# Nanobody mutations against CinA

The target is damage-inducible protein CinA from Alphaproteobacteria, possibly a single domain of it.

Target sequence: MYPDDIMALATNVLKKARDGKHLIAVAESCTGGLVSGALTAIDGSSAVFDCGFTTYSYKAKSSLLGVPQGMLVEHGAVSEQVALLMAEGALSASNADIAVAITGIAGPGGGTDEKPVGLVCFAVARIGFKTKTKECLFENTGRDSIRMESVKQALSMLESSL

Starting nanobody (VHH): EVQLQASGGGLVQPGGSLRLSCAASGITRPLYGMSWYRQAPGKQREVVATITVTLRTEYQDSVEGRFTISRDMAKNTVYLQMNSLKPEDTAVYFCNARLIRPGILEYWGQGTQVTVSS

The two are predicted to dock like this:
């Protein structure tokens, strides 16, 4: 069950996608399918939601979304560069015309001084438009909190791009 | 049923400019990357520039800074603006469309001749 503000965002995303006759794909890492879950929790989502990819490992990002291994090594999986490639890979691997990607460090482990817990990168790719990226550093108030803030941010970016 | 119509070639002096166009027909959705290739006499066909469905571009080193690829998604047309042309740019230029879905389909236009001669 999602907070009311996330459900409102998801509802508006689906309405905009329906009105514009768009199909949505999602590429998730740290959110584990929560963005896809928020979208599919709304009745009628099958008209506009194409698919979701939950690509946790480097190998999955590479084999399923076509993210080059060199980019993963150079920038790390939590980077705007990899988020961009995940979103564009989701467009290639699906029937969608808009895709959002999320990759980040939800914790409690996995952070470094340079990439701390709470660092999450996003991208929205839309056919015919330049892919937009964003980096957020969420307050480390827990794994669940960081994941939910990431869901909210991803839905906001989808809403703005529709 | 997809067809690519390339145009805009011609004879030009060194330092001159040309703009190539490639219109695609038979396409209902713009789900393909577009490229320009060229083939000089006695040489292999080589990629010159590529543009994706999200408007990312890549260029061959020898043309970067002189050539600009762009596309009009509404017209299903790709362009190659060629500036500061050199004799070594003389070639037949071909446009190419490649679908981004599984079961890759590739389409080629007929070439258009570019000749750079003093």

All structures and binding effects here are computed estimates that await experimental testing. Numbering runs sequentially along each chain, not by an antibody scheme.

The starting design sits across a helix and two loops of the target. In CDR2, Thr54 hydrogen-bonds to the helix's Glu88, and Arg56 forms a salt bridge with it. Leu31 and Val53 rest against target Ile127, Leu55 and framework Met73 meet target Gly128, and Val53 makes a backbone hydrogen bond to that glycine. From CDR3, Arg101 reaches target Ser94 and Asn95.

Each variant is compared with its parent, the best design up to that point.

## Leu55 to Thr

Leu55 lies against target Gly128. Threonine here is expected to reduce affinity. It still meets Gly128, and binder Ile100 gains contacts, but the Val53 contact with target Ile127 and Arg101's hydrogen bond disappear. The shorter side chain may support CDR2 less well.

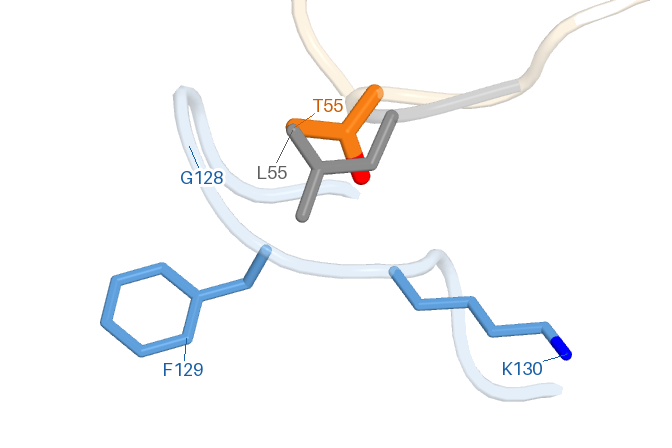
Leu55 to Thr beside target Gly128, Phe129 and Lys130, with the old side chain gray, the new one orange and target residues blue. Dashes in these pictures mark polar contacts in a single prediction; the text counts only contacts that most of the models share.

## Arg29 to Ser

Arg29, in CDR1, only grazes target Asn95. With serine, predicted affinity is essentially unchanged, and the parent stays. Serine makes no lasting contact, which suggests arginine contributes little in this pose.

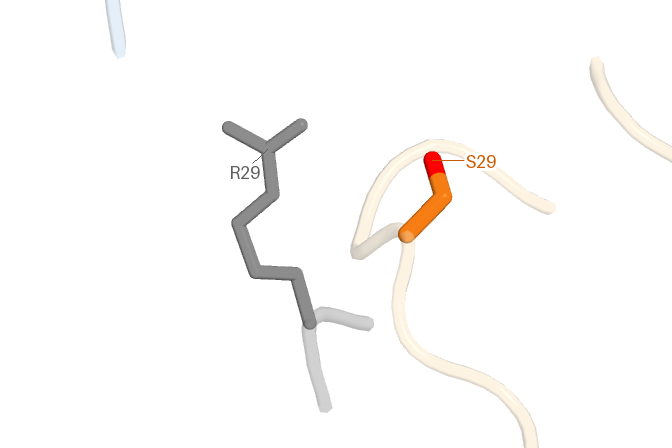
Arg29 to Ser, with the old binder overlaid on the new pose and no target residue near enough to draw.

## Arg101 to Asp

Arg101 contacts target Ser94 and Asn95, hydrogen-bonding to the Ser94 backbone. The variant is a far poorer predicted binder. No reliable pose emerges, possibly because the loop's backbone carbonyls suit a positive hydrogen-bond donor and repel a carboxylate.

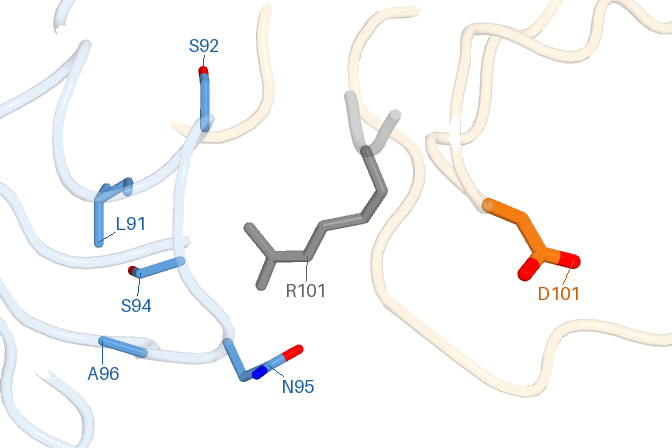
Arg101 to Asp, overlaid on the parent's pose near target Ser92, Ser94 and Asn95.

## Leu55 to Pro

Proline replaces the leucine next to target Gly128, and the modelled interaction gets weaker. Residue 55 leaves the target and the pose shifts. Binder Tyr32 and Val53 find new helix contacts, but Val53 loses its backbone bond to Gly128. Proline's rigid ring probably distorts CDR2.

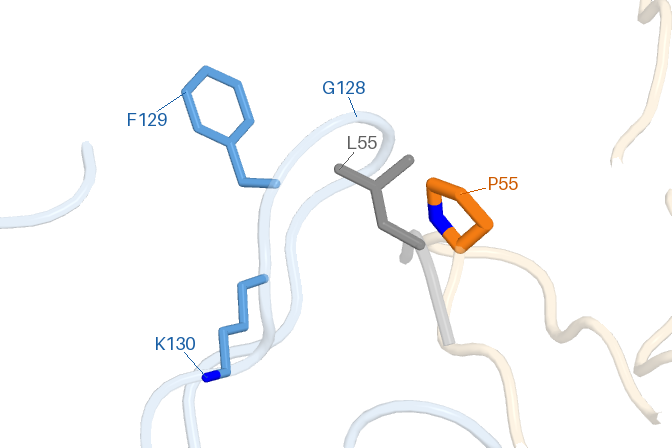
Leu55 to Pro near target Gly128, Phe129 and Lys130.

## Arg101 to Lys

Lysine takes the place of the arginine bonded to target Ser94. The mutation is computed to be about neutral and is not kept. Lysine merely brushes target Ala93, while binder Ile100 gains contact with Ser92. Positive charge may matter more here than the particular hydrogen bond.

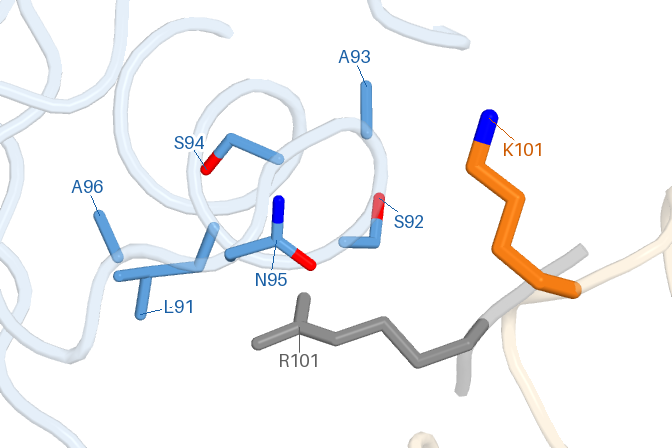
Arg101 to Lys beside target Ala93, Ser94 and Asn95.

## Leu55 to Tyr

The leucine facing target Gly128 becomes aromatic. This is expected to enhance affinity, and the variant becomes the parent. Tyr55 covers Gly128 and Phe129, plausibly because a flat ring fits over the backbone that glycine leaves exposed. Binder Tyr32 now meets target Ser92, and Arg29 replaces Arg101 in bonding to the Ser94 backbone.

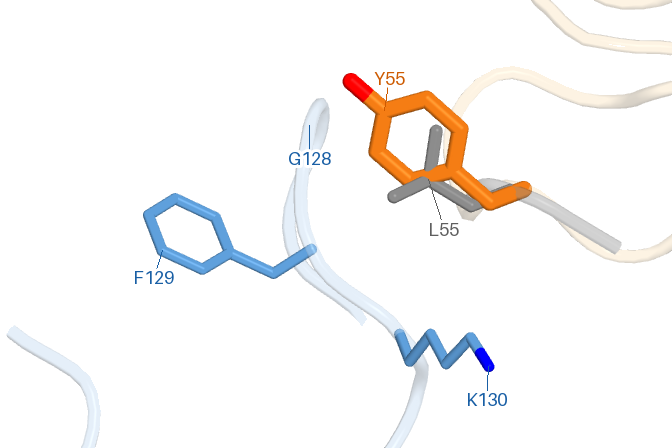
Leu55 to Tyr beside target Gly128 and Phe129.

## Arg56 to Glu

Arg56 lies against target Glu88 and forms a salt bridge with it. Reversing the charge is computed to be strongly unfavorable. Two carboxylates now sit close together, and their repulsion likely outweighs the contacts that binder Pro30 and Arg101 gain.

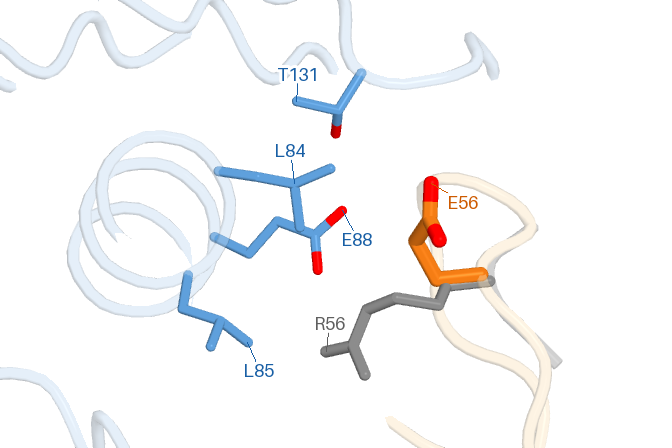
Arg56 to Glu near target Leu84, Leu85 and Glu88.

## Tyr32 to Phe

Tyr32, in CDR1, touches target Leu91 and Ser92 and hydrogen-bonds to the Leu91 backbone. Without its hydroxyl, the design is a better predicted binder and becomes the parent. Phe32 settles against Glu88 and Ser92, while binder Arg29 moves its backbone bond from target Ser94 to Asn95. The ring seems to be what counts, and it may sit more easily without a polar tip.

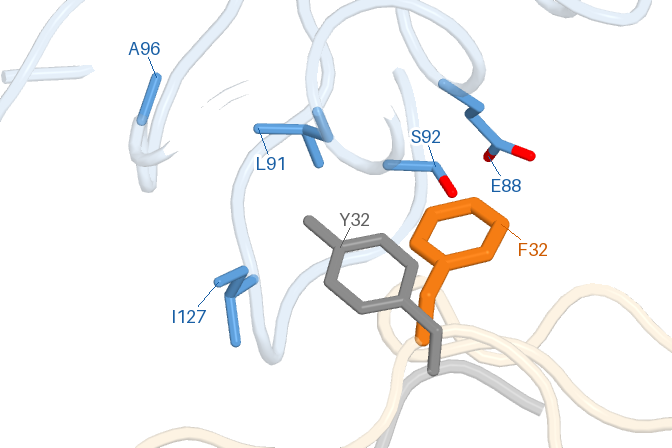
Tyr32 to Phe beside target Glu88, Leu91 and Ser92.

## Ile100 to Arg

Ile100, in CDR3, rests against target Ser92. Arginine makes the modelled interaction weaker. It does hydrogen-bond to the backbone of target Leu91, Ser94 and Ala96, but binder Arg29 loses its hold on Asn95 and Ala96. The two arginines may compete for one loop, so the new bonds come at a price.

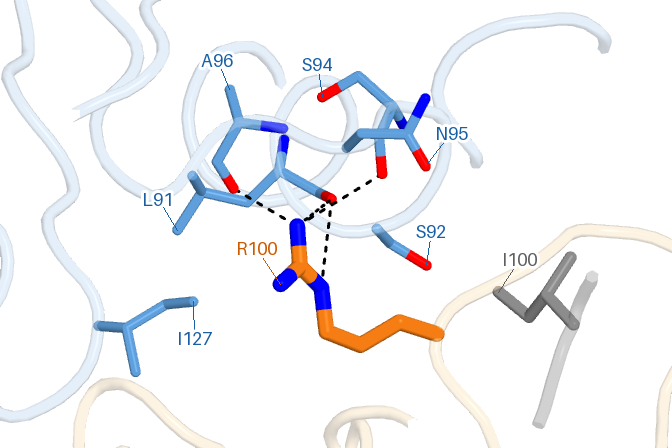
Ile100 to Arg near target Leu91, Ser94 and Ala96, with the old binder overlaid on the new pose.

## Pro102 to Leu

Pro102, in CDR3, has no persistent contact with the target. Leucine is computed to be favorable and is carried forward. It stays off the target too, yet three other binder residues gain: Arg29 bonds to the Ser94 backbone, Phe32 meets Leu91, and Ile100 reaches Leu65. Removing proline's constraint may let CDR3 settle better.

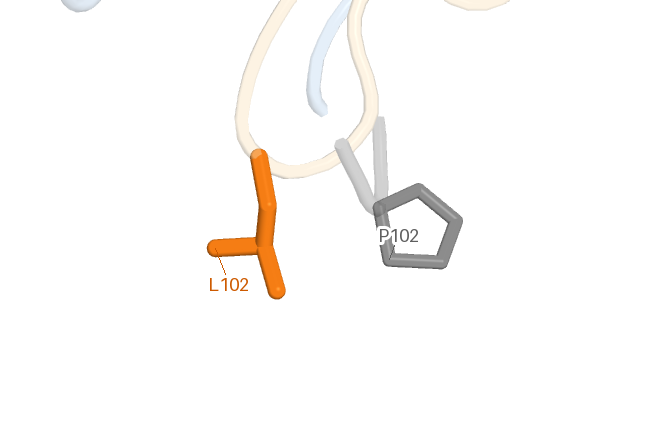
Pro102 to Leu, with the old binder overlaid on the new pose and no target residue within drawing range.

## Arg101 to Ile

In this parent, Arg101 hydrogen-bonds to the backbone of target Ser92 and Ser94. Isoleucine is expected to reduce affinity sharply. It touches Ser94 and Asn95 without those bonds, and binder Ile100 loses target Leu65 and Ala93. Alongside the aspartate and lysine variants, this suggests a need for a long, positive side chain.

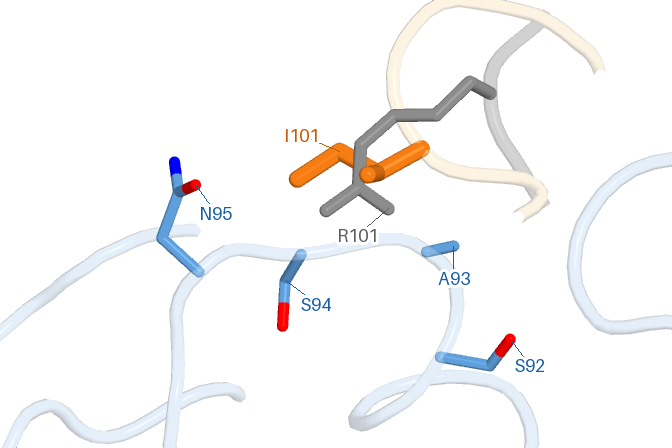
Arg101 to Ile beside target Ser92, Ser94 and Asn95.

## Ile100 to Arg with Leu102 present

Ile100 now contacts target Leu65, Ser92 and Ala93, and its backbone bonds to Ser92. The arginine variant is again a poorer predicted binder. This time arginine only skims Ser92, and binder Arg29 and Arg101 each lose a hydrogen bond. A compact hydrophobic residue seems to suit this spot better.

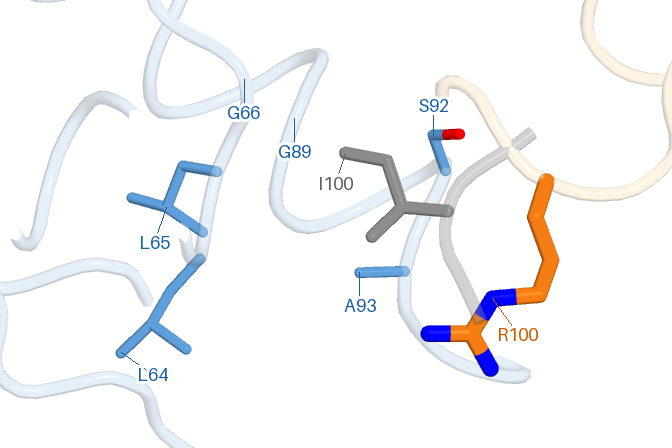
Ile100 to Arg near target Leu65, Ser92 and Ala93.

## Arg29 to Ala

Arg29 now lies along target Asn95 and bonds to the backbone of Ser94, Asn95 and Ala96. With alanine, the modelled interaction gets much weaker. Those contacts vanish, and binder Phe32, Arg56 and Ile100 each lose one as well. Serine was probably tolerated earlier because Arg29 had not yet engaged this loop.

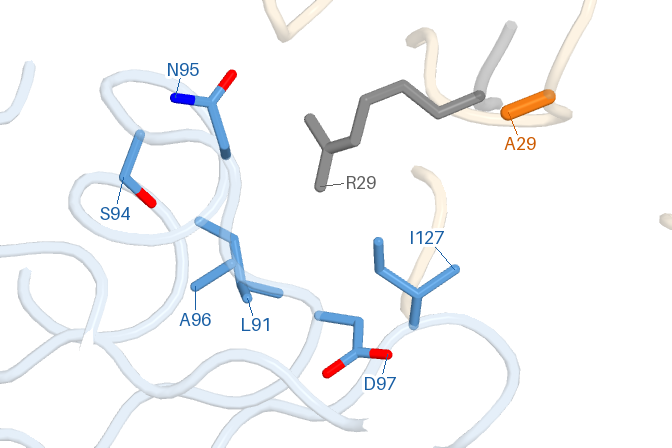
Arg29 to Ala near target Ser94, Asn95 and Ala96.

## Leu31 to Ala

Leu31 touched target Ile127 in the starting design but has no stable contact in this parent. Shortening it is computed to be highly unfavorable. Alanine is also clear of the target, so direct contacts do not explain the result. Binder Arg29 and Ile100 both lose interactions, hinting that leucine supports the binding loops.

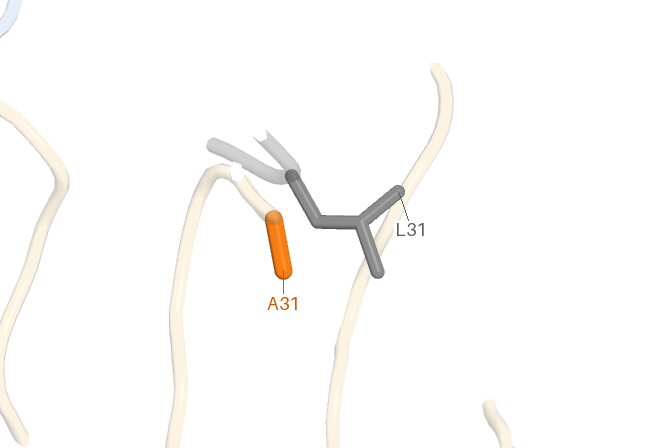
Leu31 to Ala, with no target residue close enough to show.

## Tyr55 to Phe

Tyr55 sits over target Gly128. Removing its hydroxyl leaves predicted affinity about the same, so tyrosine stays. Phenylalanine keeps the contact, suggesting that the ring provides the benefit.

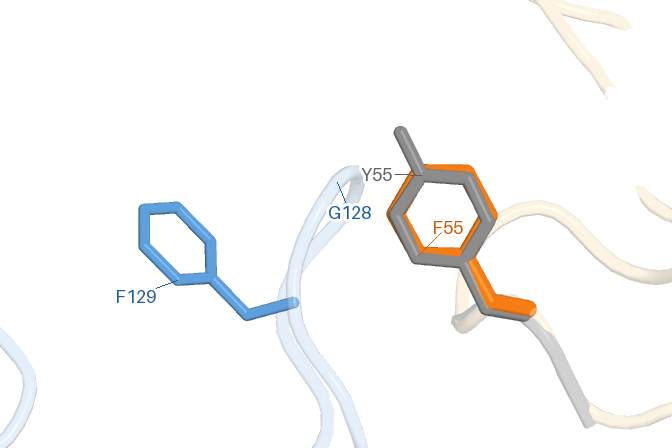
Tyr55 to Phe beside target Gly128 and Phe129.

## Arg56 to Lys

Arg56 pairs with target Glu88 and also touches Leu84. Lysine is expected to reduce affinity greatly. Although still positive, it makes only glancing contact with Leu84, Leu85 and Glu88, and binder Thr54 no longer rests against Glu88. Arginine's reach and broad guanidinium group appear necessary for the salt bridge.

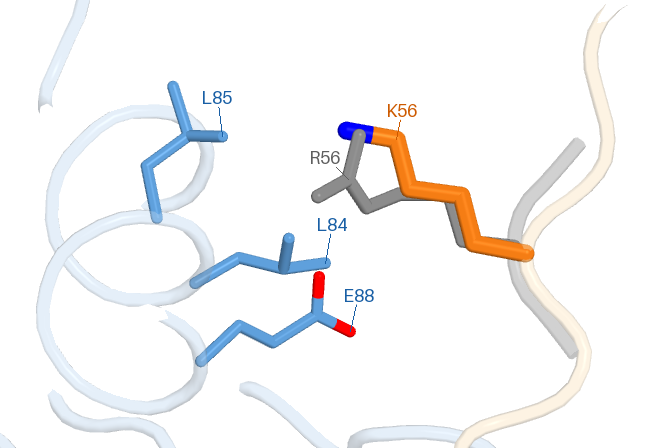
Arg56 to Lys near target Leu84, Leu85 and Glu88.

## Phe32 to Thr

Phe32 spans target Glu88, Leu91 and Ser92. Threonine yields a much poorer predicted binder. It scarcely reaches Ser92, and binder Arg29 and Ile100 lose interactions, though Tyr55 and Arg101 each gain one. A small side chain probably cannot cover this face of the helix.

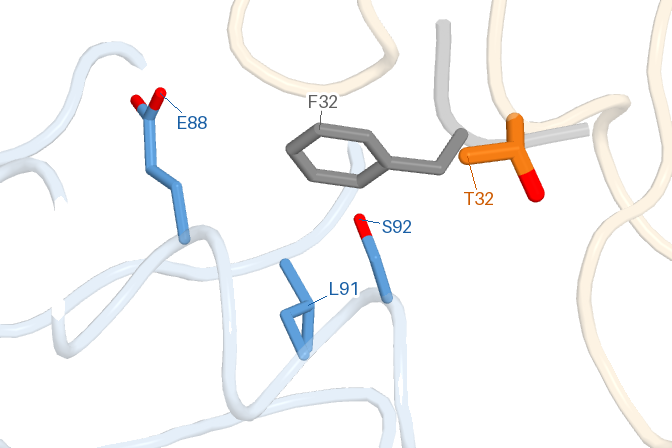
Phe32 to Thr near target Glu88, Leu91 and Ser92.

## The final design

The best design combines Leu55 to Tyr, Tyr32 to Phe and Pro102 to Leu. It is a far better predicted binder than the start, with a confidently modelled interface.

Final sequence: EVQLQASGGGLVQPGGSLRLSCAASGITRPLFGMSWYRQAPGKQREVVATITVTYRTEYQDSVEGRFTISRDMAKNTVYLQMNSLKPEDTAVYFCNARLIRLGILEYWGQGTQVTVSS

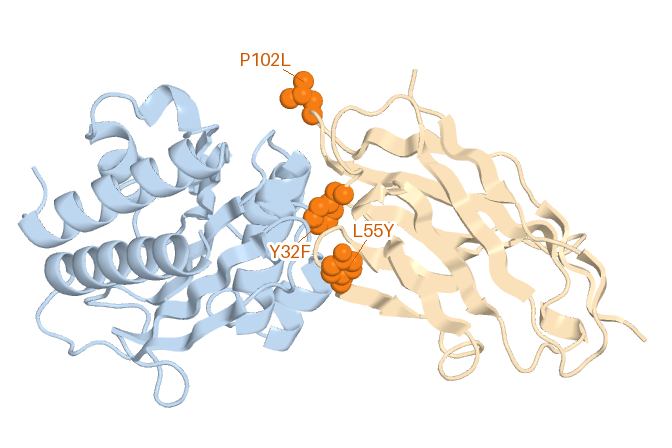
The final complex, with the target pale blue, the binder pale orange and the side chains that differ from the start as orange spheres.

## What CinA wants from a binder

Along the target helix, the predictions favor arginine at binder position 56, joining Thr54 in holding Glu88. They also favor phenylalanine at 32, across Glu88, Leu91 and Ser92, and isoleucine at 100, against Leu65, Ser92 and Ala93.

The target backbone from Ser92 to Ala96 appears to want positive hydrogen-bond donors, supplied by binder Arg29 and Arg101. At target Gly128, the models favor an aromatic ring at binder position 55, next to Val53 and its backbone hydrogen bond. Leucines at binder positions 31 and 102 seem to help indirectly.

The predictions argue against acidic residues at binder positions 56 and 101, lysine at 56, isoleucine at 101, arginine at 100, and proline or threonine at 55. Once this interface has formed, they also disfavor small side chains at 29, 31 and 32.